The target is an archaeal SET domain-containing protein, possibly just one domain of it: MPDIVVKKSRISGIGVFAARDFKEGDIVLKWDTGYILTKAEFEKMTREDKRYITFFDKKYVFMQPPERYVNHSCNPNTIGKDFCDVANKDISKGEEITSDYSDYADEDLNFECRCKGKSCKGFVKYQAPKDNI

The starting design is a 73-residue minibinder: MISEASRERARESSKRYAPGFTPEVERRIERYLETGEPPLPPAELARRAAEDDADAAALFLFHEILWLLRRQQ

The site takes in the target's strand residues I4 to K8 and I14, a stretch from F62 to Y69 that runs into a helix, and a flank around Y35 and D49. Most of the binder's contacts come from helix 4, which lays F60, L61, E64, I65, L68, R71 and Q72 against this surface. From helix 1, the binder's Y17 meets target I4, V6 and P66, while its A50 and D52 sit against target G13 and K8, respectively.

All structures and effects here come from computation, not from experiment. Each candidate is made from the best design so far, the parent, and compared with it.

## Candidate 1: L61I

If L61I is applied to the binder, predicted binding goes up sharply. In helix 4, L61 packs against target Y69; isoleucine keeps that contact and adds target V6. Branching closer to the backbone probably lets the same hydrophobic bulk fit both residues. Along the helix, E64, W67 and L68 gain packing on target Y69, F62 and Y35, respectively, though L68 leaves target P65 and R68. This becomes the parent.

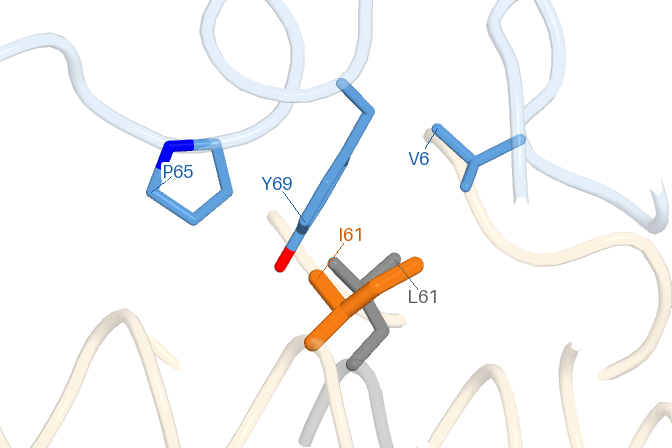
L61I beside target V6, P65 and Y69, with the old side chain gray, the new one orange and the target's residues blue. Dashes in these pictures mark polar contacts in a single prediction; the text counts only contacts that most of the models share.

## Candidate 2: Y17W/L68E

With Y17W/L68E, the binder is expected to bind far less tightly. The parent's Y17 packs on target I4 and P66 and hydrogen-bonds to V6, backbone to backbone, while its L68 lies against target Y35, F62 and Q64. The variant has no reliable pose. A larger ring at 17 or a charge against the target's aromatic residues could each be responsible.

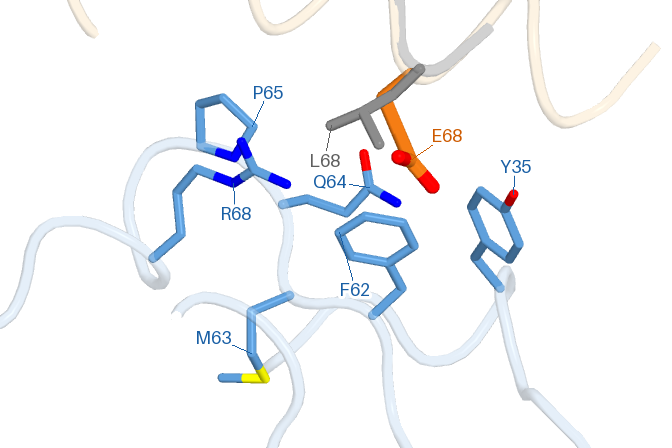
L68E, overlaid on the parent's pose, near target Y35, F62, Q64, P65 and R68.

## Candidate 3: R16N/A50N/I61E

For the R16N/A50N/I61E variant, we'd expect binding to be much weaker than the parent's. Binder R16 only grazes target P2 and I4, but A50 in helix 3 sits against target G13, and I61 against V6 and Y69. No convincing complex emerges. Burying a carboxylate at 61 looks costly, though that change is not tested alone.

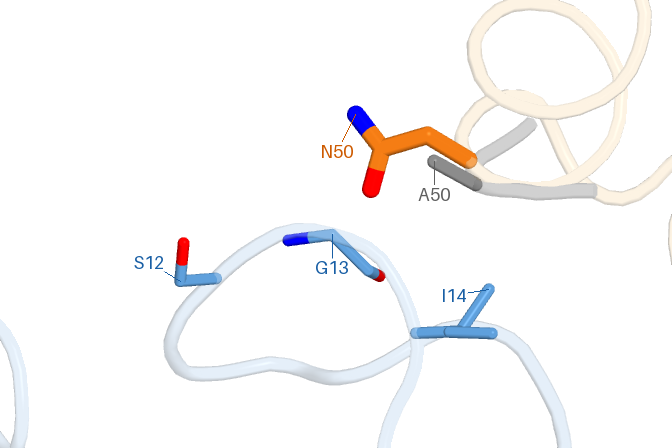
A50N, overlaid on the parent's pose, beside target S12, G13 and I14.

## Candidate 4: Y17K/E64P/Q72M

Benchmarked against the parent, Y17K/E64P/Q72M ranks far lower for predicted binding, and its placement is uncertain. The binder gives up the ring at 17 and the E64 carboxylate, which makes a salt bridge to target R68 and a hydrogen bond to Y69. Proline may also distort helix 4. The third change alters Q72, which rests on target Y35, and the three effects cannot be separated.

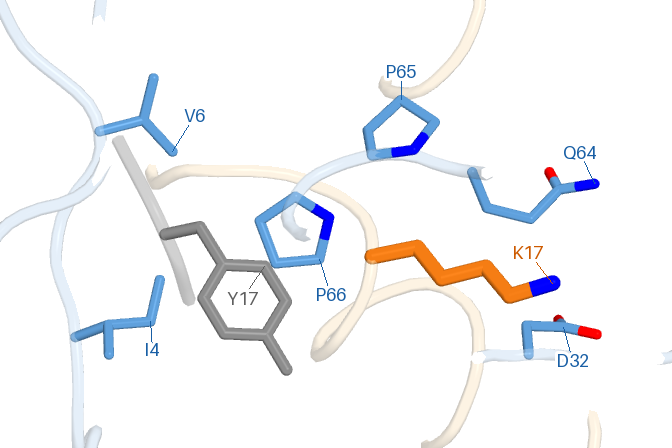
Y17K, overlaid on the parent's pose, near target I4, V6, P65 and P66.

## Candidate 5: Y17L

With Y17L, the modelled binder grips the target far worse. It adopts a different pose, in which L17 makes no persistent contact. Even the backbone hydrogen bond to target V6, which leucine could in principle make, is gone. I infer that the tyrosine ring, packed on target I4 and P66, holds this stretch of backbone in register.

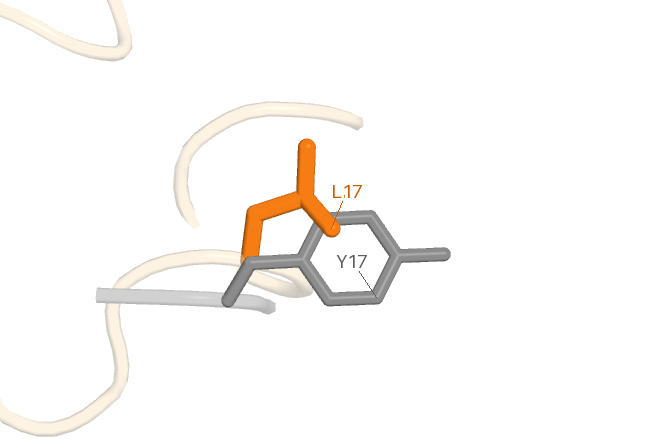
Y17L, with the parent laid onto the new pose and no target residue close enough to draw.

## Candidate 6: D52E

If D52E is applied, computed binding drops steeply. D52 lies in a binder loop and packs against target K8. Glutamate keeps the charge and adds just one methylene, yet the complex no longer has a dependable pose. Charge alone is evidently insufficient; the shorter side chain may matter for the loop's shape or its fit.

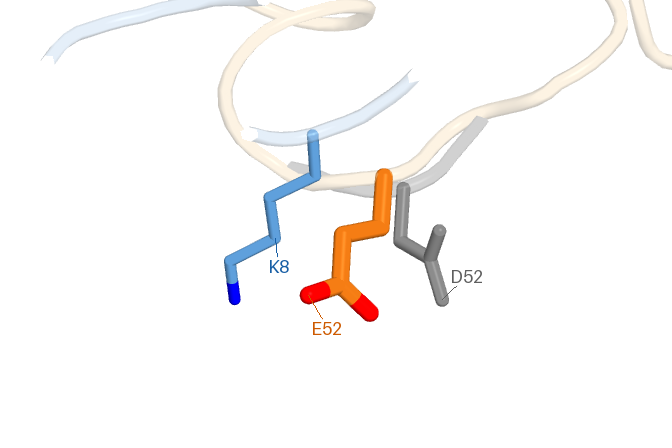
D52E, overlaid on the parent's pose, beside target K8.

## Candidate 7: A49L/E64M/W67N

With A49L/E64M/W67N, the binder is expected to bind much less tightly, and it cannot be placed with confidence. Its A49 only brushes target K8 and I14, and leucine adds bulk there. Methionine cannot reproduce E64's polar bonds to target R68 and Y69, and asparagine lacks the broad face that W67 lays on target F62. Any of these could contribute.

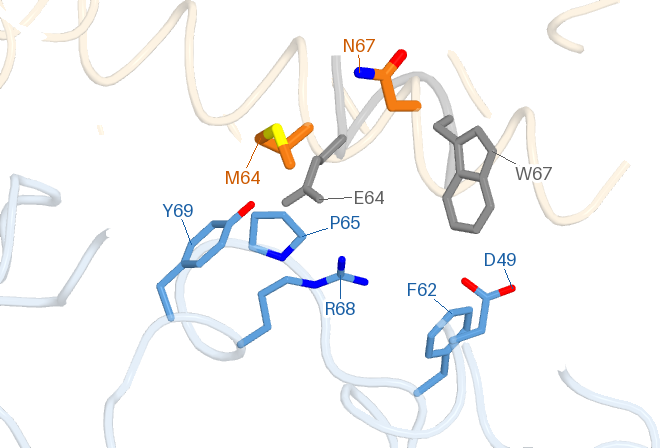
E64M and W67N with target D49, F62, P65, R68 and Y69.

## Candidate 8: D52G

For D52G, we'd expect far weaker binding than the parent's. Packing on target K8 dwindles to a slight touch, and binder W67 loses target F62. Since both lengthening and removing the side chain fare badly, aspartate seems to offer a particular geometry, perhaps steadying a loop that glycine leaves flexible.

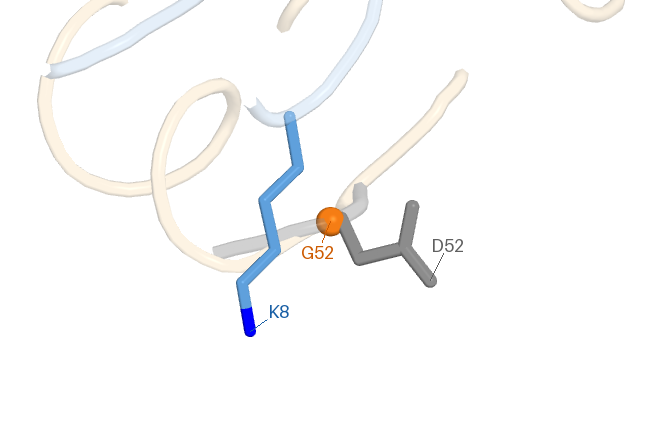
D52G beside target K8.

## Candidate 9: Q72M

Set against the parent, Q72M ranks lower for predicted binding. At the end of helix 4, methionine keeps the packing on target Y35 and adds G34, and binder R9 gains a salt bridge to target D32. However, binder W67 and R71 lose their packing on target F62 and Y35, respectively. Those losses may outweigh the gains, or this edge of the site may prefer a polar side chain.

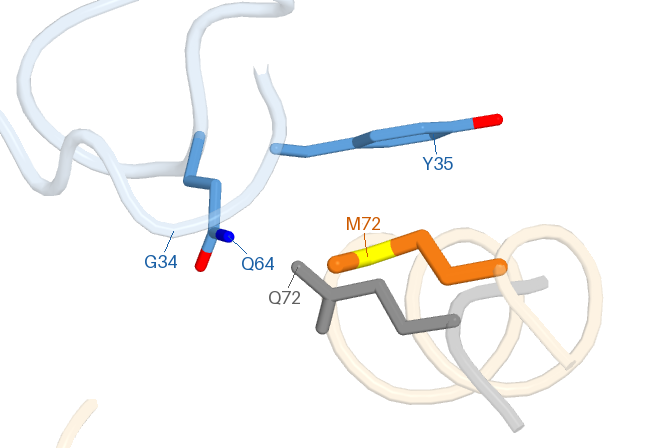
Q72M with target G34, Y35 and Q64.

## Candidate 10: R16Q/P19M/E51V

With R16Q/P19M/E51V, the binder's predicted grip is much worse, with no trustworthy pose. Its R16 and E51 have only glancing contacts, the latter with target K8, whereas P19 packs on target V5. Losing proline could loosen the loop just after Y17, but two charges vanish as well, so the cause stays open.

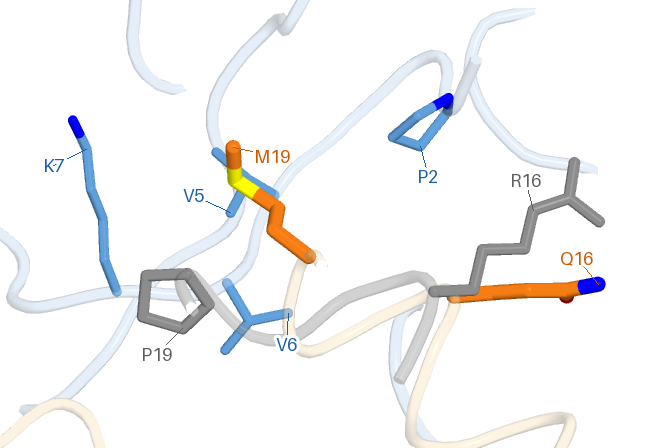
P19M and R16Q, overlaid on the parent's pose, with target P2, V5, V6 and K7.

## Candidate 11: F60N

If F60N is applied, predicted binding falls a long way. From helix 4, F60 packs against both target I14 and Y69, and with asparagine the binder finds no settled position. A small polar amide presumably cannot cover the hydrophobic surface that the phenyl ring spans.

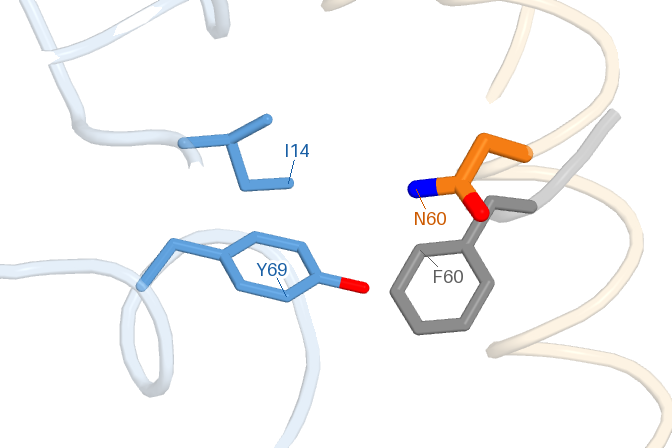
F60N with target I14 and Y69.

## Candidate 12: A49L

With A49L alone, the binder is expected to bind far less tightly, again without a credible pose. This change is therefore enough to produce a loss like that of candidate 7. Alanine's faint contacts with target K8 and I14 don't explain the size of the effect; there may simply be no room for a larger side chain on this part of helix 3.

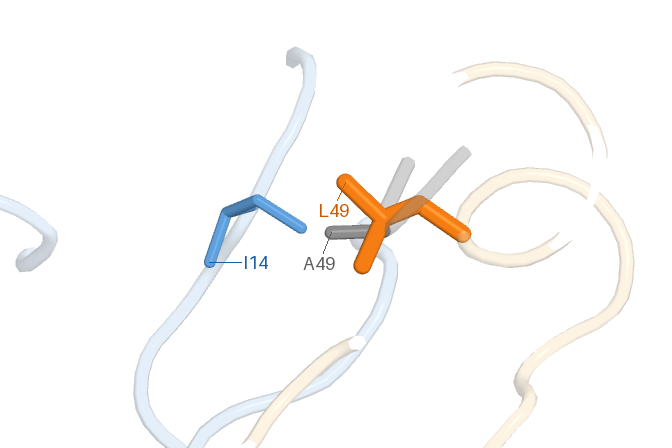
A49L beside target I14.

## Candidate 13: Y17L/P19I

For Y17L/P19I, we'd expect binding to be much weaker than the parent's. Both of the binder's original residues lie along the same target strand, Y17 on I4 and V6 and P19 on V5, and the variant's pose is unresolved. Y17L is already damaging alone, so we learn only that isoleucine at 19 does not rescue it.

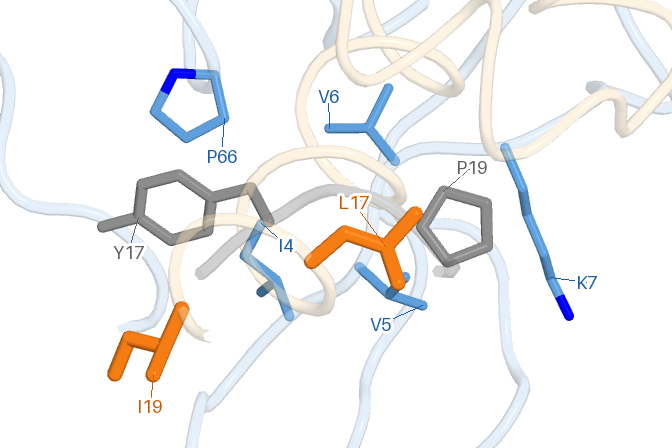
Y17L and P19I, overlaid on the parent's pose, with target I4, V5, V6, K7 and P66.

## Candidate 14: R71I

Compared with the parent, R71I ranks lower for computed binding. Near the end of helix 4, R71 packs on and hydrogen-bonds to target Y35 and forms a salt bridge with target D49. Isoleucine retains only the packing. Binder L68 also trades target Y35 for P65, and W67 loses target F62. Arginine probably suits this spot because it combines a greasy stem with a charged tip.

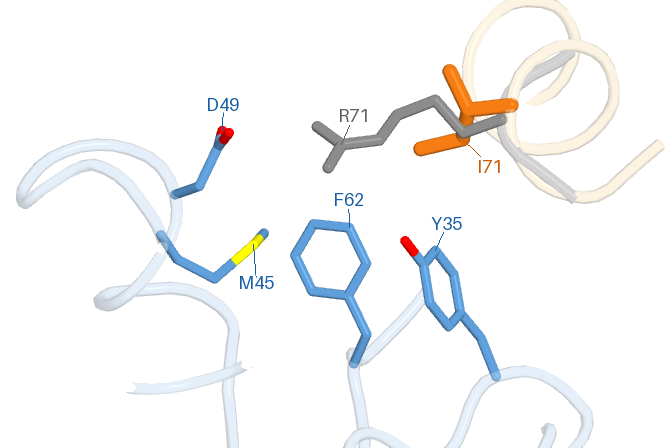
R71I with target Y35, M45, D49 and F62.

## Candidate 15: Y17W/A49V/E64K

With Y17W/A49V/E64K, the modelled binder grips far worse and has no well-defined pose. Lysine at 64 puts a positive charge where glutamate paired with target R68, which should be repulsive. The other two changes add bulk at binder positions already shown to be sensitive, so charge reversal cannot take all the blame.

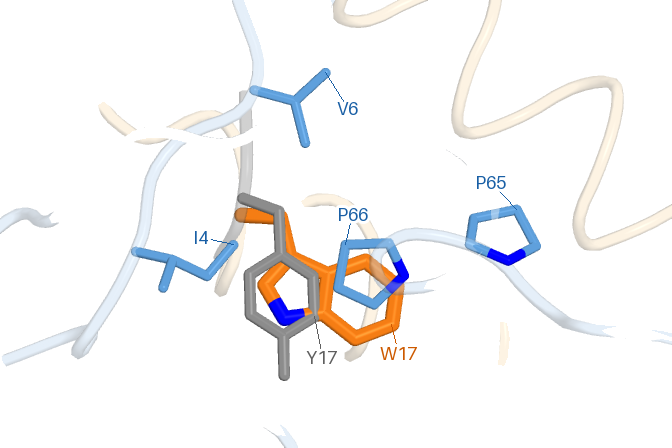
Y17W, overlaid on the parent's pose, with target I4, V6, P65 and P66.

## Candidate 16: Y17W/W67S

If Y17W/W67S is applied, predicted binding goes down heavily, and the docking is again uncertain. Serine removes the ring that binder W67 places on target F62, while tryptophan may be too large for Y17's place against target I4 and P66. Every candidate carrying Y17W has fared badly, though always with other changes present.

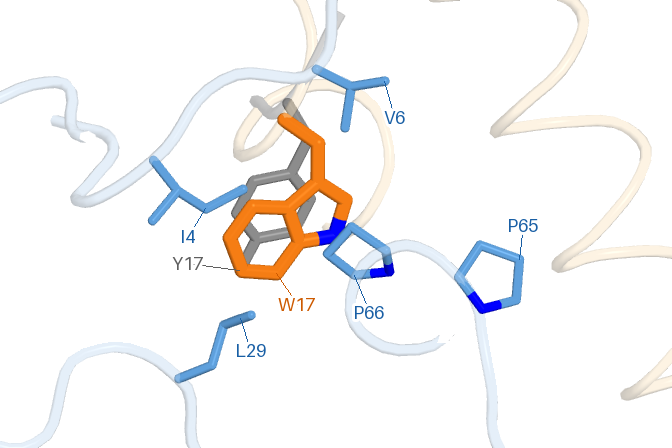
Y17W with target I4, V6, L29, P65 and P66.

## Candidate 17: K15R/I65Y

With K15R/I65Y, the binder is expected to bind more tightly. Position 15 in helix 1 makes no lasting target contact as either residue. In helix 4, Y65 packs on target P65 as isoleucine did, and binder L68 regains target R68. Aromatic rings stack well on proline, which makes tyrosine a plausible contributor, but neither change is isolated. Both carry forward into the new parent.

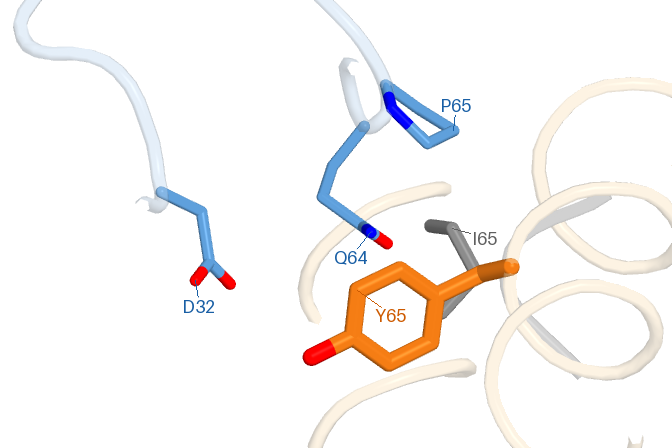
I65Y with target D32, Q64 and P65.

## Candidate 18: A18G/Q72R

For A18G/Q72R, we'd expect far weaker binding than the parent's. R72 exchanges glutamine's hydrogen bond to the backbone of target G34 for a salt bridge with D32, and packs on G34 and Y35. Binder Y65 gains a hydrogen bond to target D32, while L68 shifts from target Y35 to P65. At 18, glycine keeps a light touch on target V5 but loses V6. These contacts hardly explain so large a drop; glycine may loosen the backbone next to Y17.

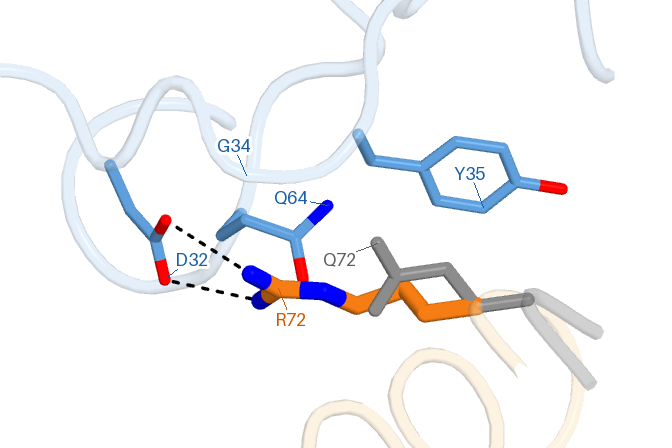
Q72R with target D32, G34, Y35 and Q64.

## Candidate 19: R11V/S13N/Q72R

Benchmarked against the parent, R11V/S13N/Q72R ranks higher for predicted binding. In helix 1, position 11 has no stable target contact before or after, but N13 hydrogen-bonds to the backbone of target P65, which serine only grazed. R72 again forms a salt bridge to target D32 and packs on G34 and Y35, now adding a hydrogen bond to Q64. Binder R9 and Y65 also bond to target D32, and Y65 packs on Q64.

This polar network could explain the gain, though no single change can be credited. Q72R is at least compatible with improvement, which casts suspicion on A18G in candidate 18. All three changes are kept.

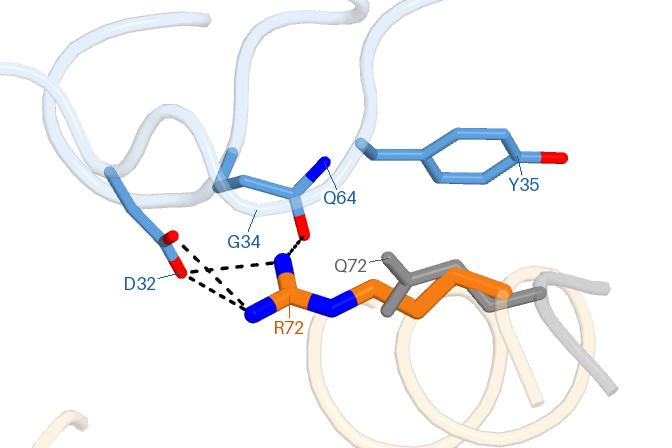
Q72R with target D32, G34, Y35 and Q64.

## The resulting design

Candidate 19 is the best overall, carrying R11V/S13N/K15R/L61I/I65Y/Q72R. Its interface is modelled with confidence, and its predicted binding is far stronger than the starting design's.

Its sequence is: MISEASRERAVENSRRYAPGFTPEVERRIERYLETGEPPLPPAELARRAAEDDADAAALFIFHEYLWLLRRRQ

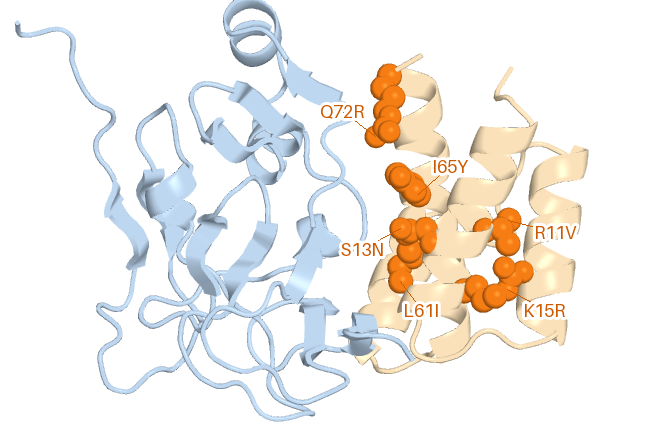
The final complex, with the target pale blue, the binder pale orange and side chains that differ from the start as orange spheres.

## What this target wants

The predictions favor a closely fitted hydrophobic center on helix 4: phenylalanine at 60 against target I14 and Y69, and isoleucine at 61 against V6 and Y69. On helix 1 they favor tyrosine at 17, against target I4 and P66 with its backbone bonded to V6. Aspartate at 52 suits the loop by target K8, and alanine at 49 appears to need its small size. Single changes support each of these preferences.

Around that center, the models favor polar groups with matching partners. Arginine at 71 reaches target D49 while lying on Y35, and the best design gathers R9, Y65 and R72 around target D32, with N13 bonded to the backbone of target P65. It also retains E64 against target R68 and Y69, L68 on target Y35 and F62, and P19 and A50 against target V5 and G13. Apart from R71, these positions rest on modelled contacts or combined changes, so their support is weaker.

The predictions argue against replacing the rings at 17 and 60, enlarging 49, lengthening or removing the side chain at 52, and putting purely hydrophobic residues at 71 or 72. More tentatively, they discourage acidic residues at 61 or 68, loss of the acid at 64, and glycine at 18.